# Nanobody substitutions against an NADPH-dependent FMN reductase-like protein

The target was an NADPH-dependent FMN reductase-like domain-containing protein.

Target sequence: MSAVLLVHHAPSPRLRRILEALERGLAHPELEGVEVESVPALATTDDHVLRADGYVLLTPANFGYMSGALKHFFDRTYYTCEGAVAGRPFALCVHGDDDTSGAVTSVERITTGWDLRPVAPALHLTGEPGGEDLDAASEIAATVAAHLLG

Starting nanobody, numbered sequentially along the chain: DVQLVESGGGLVQPGGSLRLSCAASGFLIIAYSMSWFRQAPGKEREFIGAITALLGKTYYAVSEKGRFTISRDNSKNTLYLQMNSLRPEDTAVYYCAAGSGFRLRSDEDTVDYWGQGTLVTVSS

Predicted starting complex, target first:
């Protein structure tokens, strides 16, 4: 039984809307048979990571980096999961008021160390999320789960 | 393993219609963004349009609006291009493509797999 883990930090209304779009994408009827665990980064454990088959990560861009919450998740789980999750599909969604590139880079240094397989380039969202932004979030999340159906 | 095979090309008169198919094997088309490109003799390959992975939203190049329609049949793992009101300048080799990116852009750099192409000739 395949599972997607959505690890998220969504402290603002804008991030909350994006999180809801990611969850809607993962709830698509054609993804029946893929389980979804949506867990805040501060509550996510290495057991969550090890038992999942794919990942969706959501973080704000804070001062050119990922959120402290997501970094804390990685600090707690990195070495336990290193070597155990290689090749698993993942997607990253980052939201900021301006430049999100540093946050993406900071996450990808770690996901590269886990040898995760990105299903798409990271989704960069800025400002108030519009309908197309929310659709892109739903699509990238659903895409991770769709890779598990094959 | 992974294969994209276009079919449905041929000779058609101006004003006619043609439906191209792209049968995929080795992967599920709902796990990829699927797109159509074409290349006329002596020209660069150009983007026609795309359909997003699972959610299936379509996007078209501005120049192709209204004449071409992209669709797919997930049960047959097949992508389609319906072309109407064909003109001699539509003569080209038509390619389907699969990309792992979620965004539907004209960038060939995001394409992971290409089909072999099918020739469409529009002439009187």

Every structure and binding effect described here was predicted by computation, not measured.

## CDR3 residue 103 and the CDR1 and CDR2 loops

Changing binder arginine 103 to serine was expected to make little difference, and the starting design remained the running best. Arg103, in CDR3, had only grazed the target strand from Leu123 to Leu125. Serine made no lasting contact, and binder Phe102 lost its packing against target Leu123 and Ala136 at no evident cost.

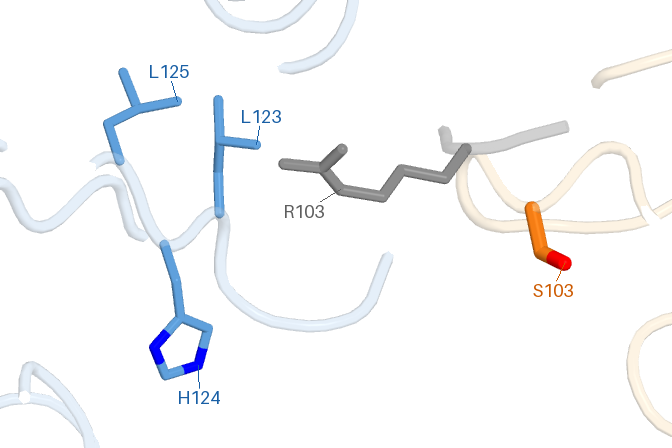
Arginine 103 (gray) to serine (orange), with target Leu123, His124 and Leu125 in blue. These views use one predicted model apiece and draw its polar contacts as dashes; the discussion ignores those that don't recur across predictions.

The leucine 54 to phenylalanine mutant, in CDR2, was inferior by the score. Leu54 had nestled among target loop residues His28, Glu30 and Leu31 and helix residue Ala142, its backbone hydrogen-bonded to target Glu139. The mutant could not be placed reliably, perhaps because the rigid ring needed more room.

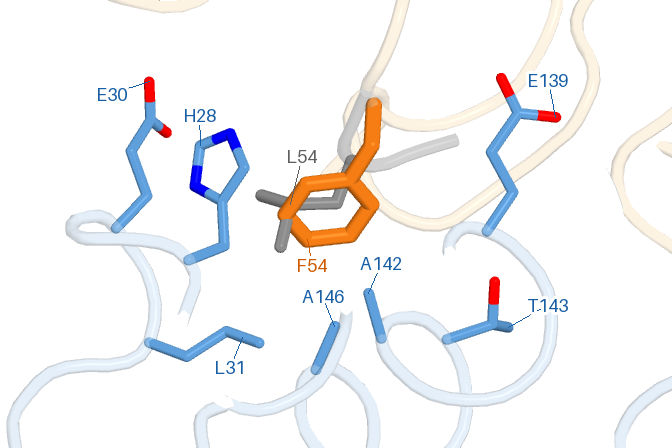
Leucine 54 to phenylalanine, with target His28, Glu30, Leu31 and Ala142.

Substituting threonine 52 to lysine was expected to hurt. This CDR2 threonine had rested against target Glu139. Although lysine could in principle pair with that acid, no dependable binding geometry emerged, suggesting that a short side chain mattered more than an opposite charge.

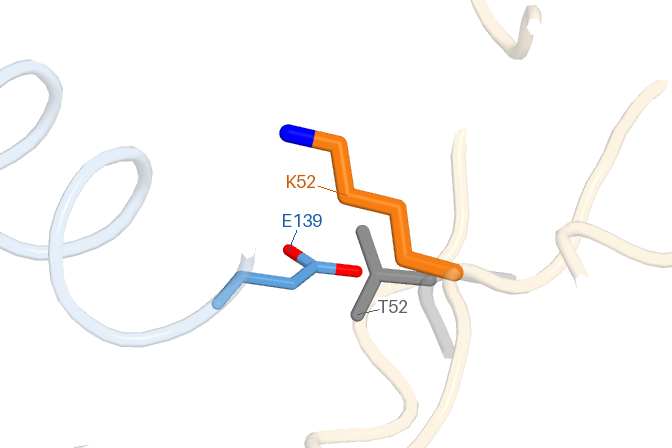
Threonine 52 to lysine, with target Glu139.

In CDR1, isoleucine 30 to asparagine was far inferior by the score. Ile30 had only brushed target Glu30, Ala146 and Leu149, yet the mutant's position on the target became uncertain. Such light contacts did not explain the size of the loss; the hydrophobic side chain may have helped shape its own loop.

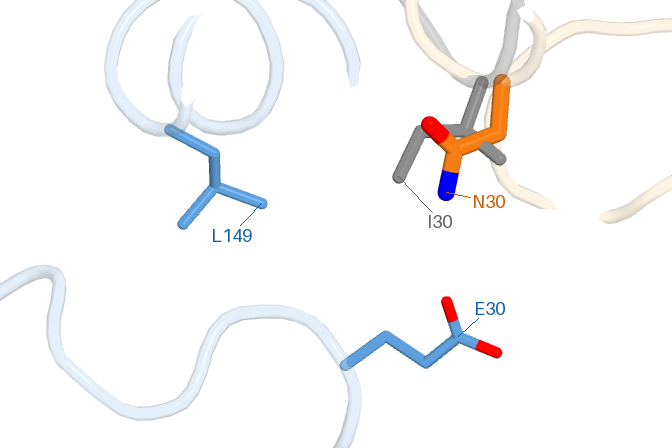
Isoleucine 30 to asparagine, overlaid on the earlier design's pose, with target Glu30 and Leu149.

Binder arginine 103 to glutamate was about level with the running best. Glutamate did not engage the target, and binder Phe102 slipped away from target Ala120 and Leu123. Tolerance of a reversed charge suggested that the arginine contributed little in this design.

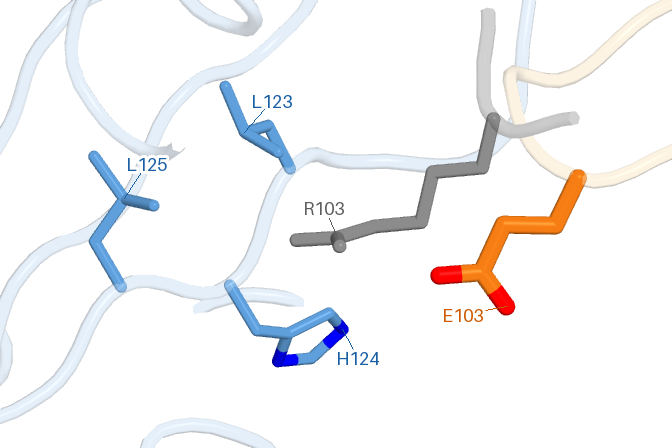
Arginine 103 to glutamate, beside target Leu123, His124 and Leu125.

At the same position, arginine 103 to asparagine was expected neither to help nor to hurt. The small amide gave up only the marginal contact with the target strand, and the other contacts persisted.

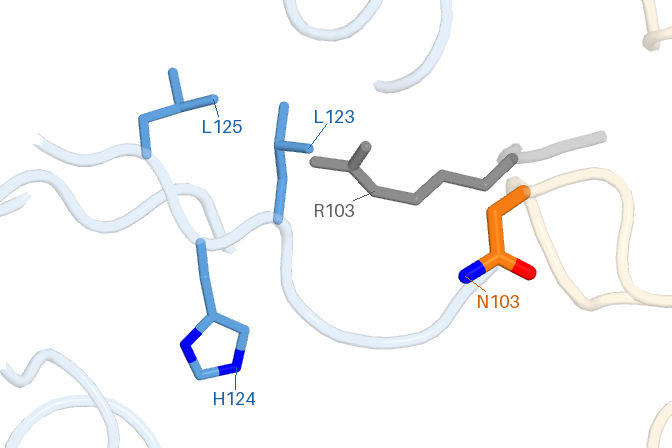
Arginine 103 to asparagine, near target Leu123, His124 and Leu125.

Changing CDR2 leucine 55 to arginine was expected to hurt greatly. Leu55 had lain against target His28, Ser138 and Glu139, with a backbone hydrogen bond to the glutamate. The mutant yielded no trustworthy complex, possibly because a long, charged side chain fitted poorly so close to the helix.

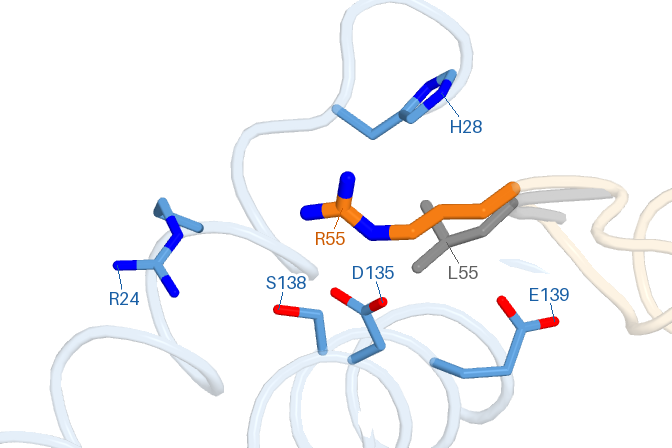
Leucine 55 to arginine, overlaid on the earlier design's pose, with target Arg24, His28, Ser138 and Glu139.

Leucine 55 to isoleucine left the binder comparable by the score and was not retained. Ile55 kept the backbone bond and the contacts with target Ser138 and Glu139, exchanging His28 for Ala142, while binder Phe102 lost target Leu123. An aliphatic side chain of equal size apparently served as well.

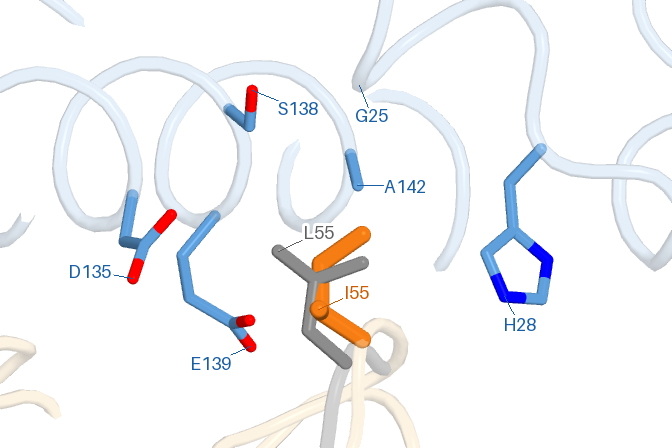
Leucine 55 to isoleucine, with target His28, Ser138, Glu139 and Ala142.

## Binder residues 102 and 54 along the target helix

In CDR3, phenylalanine 102 to methionine was expected to have little effect. The ring had touched a hydrophobic patch formed by target Ala120, Leu123, Ala136 and Ile140. Methionine kept Ala120 and Ile140 and added Glu139, implying that aromaticity was dispensable.

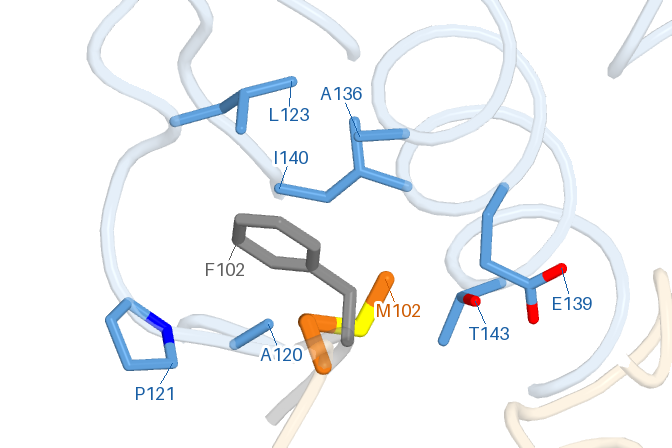
Phenylalanine 102 to methionine, with target Ala120, Leu123, Ala136, Glu139 and Ile140.

By the score, binder leucine 54 to tryptophan was far inferior. Leucine's contacts with target His28, Glu30, Leu31 and Ala142 gave way to an uncertain placement. The larger ring fared worse than phenylalanine had, consistent with a cramped site.

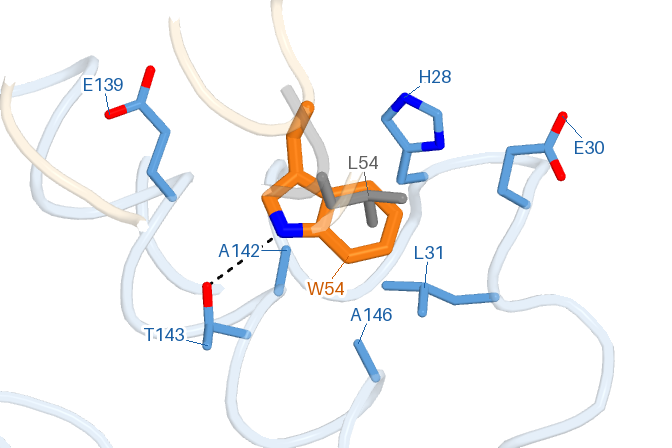
Leucine 54 to tryptophan, among target His28, Glu30, Leu31 and Ala142.

Binder leucine 54 to valine was expected to help greatly, and this mutant became the running best. Val54 kept target His28, Leu31 and Ala142 and the backbone bond to Glu139. Target Glu30 now met binder Ile30 instead, and binder Ala53 lost its backbone bond to target Glu139. The shorter, branched side chain probably let the loops settle more comfortably while keeping the site hydrophobic.

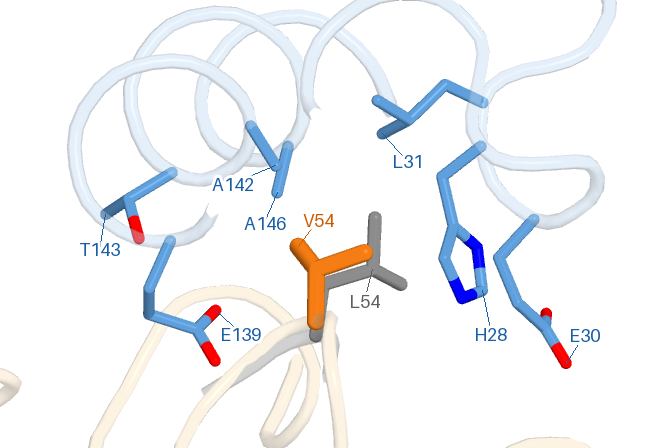
Leucine 54 to valine, among target His28, Glu30, Leu31 and Ala142.

## The target loops and strand flanking the helix

In CDR3, serine 100 to proline was about equal by the score to the Val54 design and was not kept. Serine had touched target Ala120, and proline reached Pro121 as well. The added nonpolar contact brought no evident advantage.

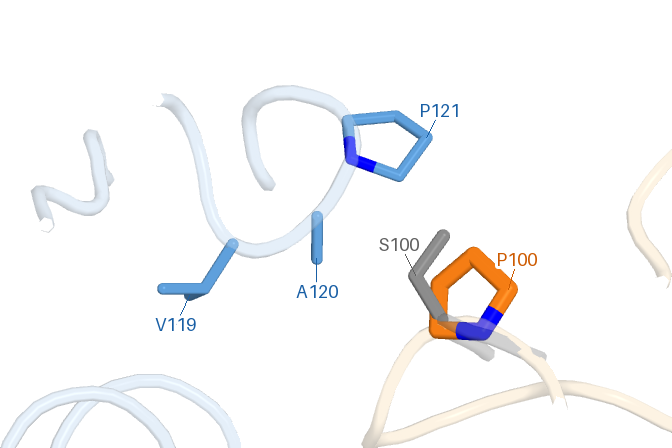
Serine 100 to proline, with target Val119, Ala120 and Pro121.

Little change was expected from binder arginine 103 to phenylalanine. In the running best, Arg103 now formed a hydrogen bond to the backbone of target His124 and a salt bridge with target Asp133. Phenylalanine held no stable contact, so those polar interactions seemed to add little net benefit in this design.

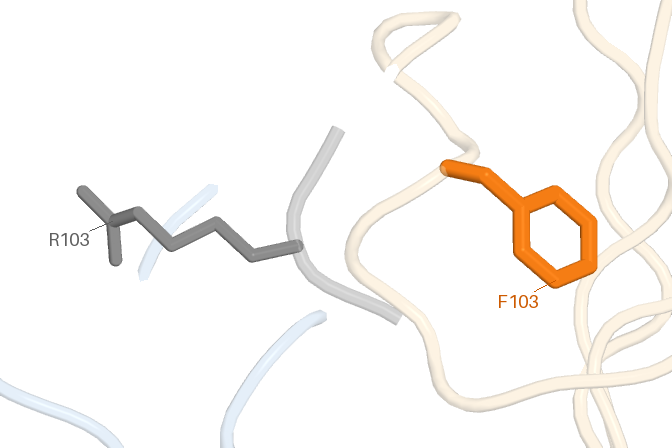
Arginine 103 to phenylalanine, with the earlier binder overlaid on the new pose and no target residue near enough to draw.

The binder's valine 54 to lysine mutant was far inferior by the score. Valine had fitted against target His28, Leu31 and Ala142, whereas the mutant had no well-defined placement. Lysine was probably too long, and its charge costly to bury, in this partly nonpolar recess.

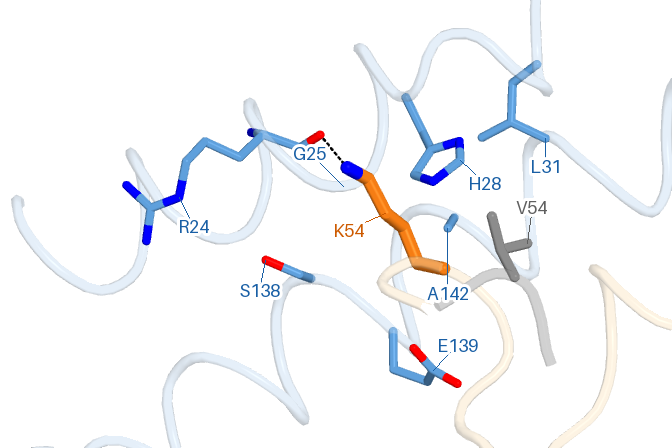
Valine 54 to lysine, with target His28, Leu31, Glu139 and Ala142.

Substituting CDR1 isoleucine 30 to tryptophan was expected to hurt severely. The indole kept target Glu30 and added Leu31 and Ala146, and binder Ala53 regained its backbone bond to target Glu139. However, binder Leu28, Ala31 and Val54 lost target Leu149, His147 and Leu31, respectively. The bulky ring appeared to gain contacts at its neighbours' expense.

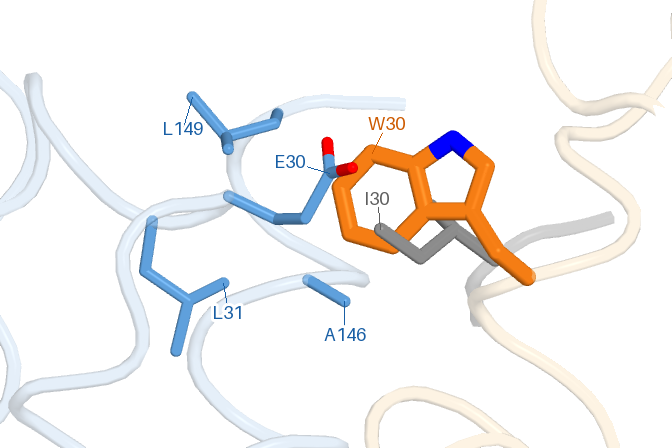
Isoleucine 30 to tryptophan, with target Glu30, Leu31, Ala146 and Leu149.

## The CDR3 and CDR1 sides of the interface

Binder phenylalanine 102 to valine was superior by the score and joined Val54 in the running best. Valine gave up target Ala120 and Leu123 but held helix residues Ala136, Glu139 and Ile140, while binder Arg103 gained packing against target Ala136. A compact hydrophobic side chain may have let CDR3 sit closer to the helix than phenylalanine or methionine allowed.

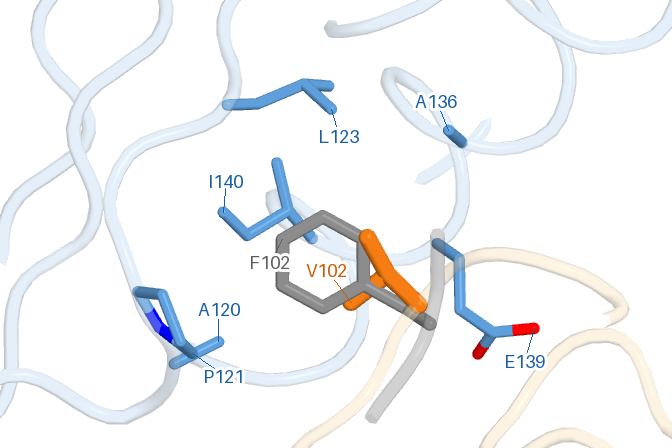
Phenylalanine 102 to valine, with target Ala120, Leu123, Ala136, Glu139 and Ile140.

In that binder, arginine 103 to histidine was expected to hurt. Histidine replaced none of arginine's interactions with the target: the His124 backbone bond, the Asp133 salt bridge or the Ala136 packing. Since earlier replacements were neutral, arginine's reach may have mattered only alongside Val102, although an effect specific to histidine could not be excluded.

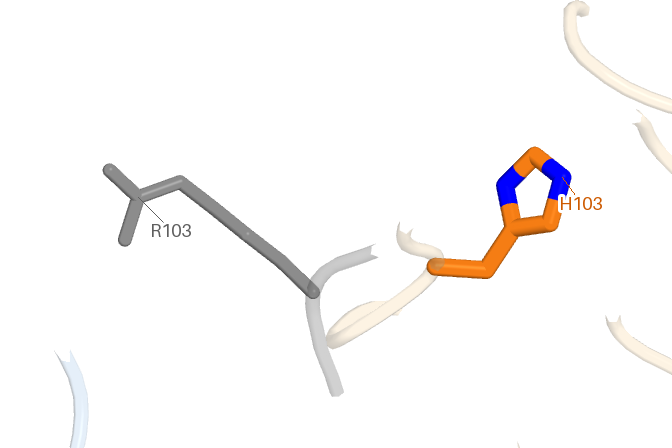
Arginine 103 to histidine, with the earlier binder overlaid on the new pose and no target residue near enough to draw.

The isoleucine 30 to leucine mutant, in CDR1, was on a par with the running best and was not carried forward. Leucine kept target Glu30 and added Ala146 without disturbing other contacts, consistent with a preference for a medium aliphatic residue.

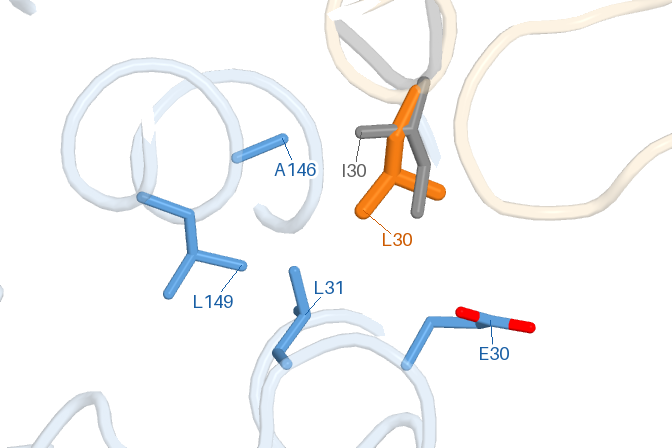
Isoleucine 30 to leucine, with target Glu30, Leu31, Ala146 and Leu149.

## The interface as a whole

The best design combined leucine 54 to valine with phenylalanine 102 to valine. It was far superior to the start by the score, and its interface was predicted with confidence.

Final sequence: DVQLVESGGGLVQPGGSLRLSCAASGFLIIAYSMSWFRQAPGKEREFIGAITAVLGKTYYAVSEKGRFTISRDNSKNTLYLQMNSLRPEDTAVYYCAAGSGVRLRSDEDTVDYWGQGTLVTVSS

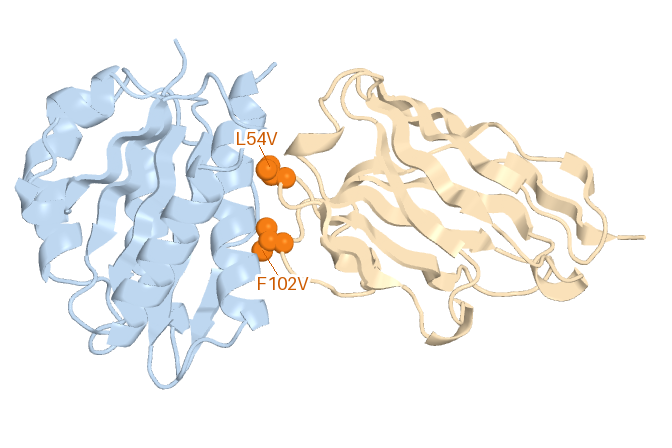
The final complex, with the target pale blue, the binder pale orange and the substituted side chains as orange spheres.

The predictions favored a binder gathered around the target helix running from Glu132 to Leu149. Target Glu139 was central, forming hydrogen bonds with binder Thr52 and the backbones of Val54 and Leu55. Toward one end, binder Lys57 and Arg103 made salt bridges with target Asp135 and Asp133, respectively. Toward the other, binder Leu28, Ala31 and Tyr32 covered target Ala146, His147, Leu149 and Gly150, though these binder residues, like Lys57, were never varied.

The preferred binder side chains were compact and hydrophobic at 54 and 102, leucine or isoleucine at 30 and 55, and threonine over lysine at 52. Position 100 accepted serine or proline, and arginine was worth keeping at 103 once Val102 was present. The predictions disfavored aromatic rings at 54, tryptophan or asparagine at 30, and long, positively charged residues at 52, 54 and 55, despite the acidic target surface nearby. Overall, they favored a close fit of modest side chains over extra bulk.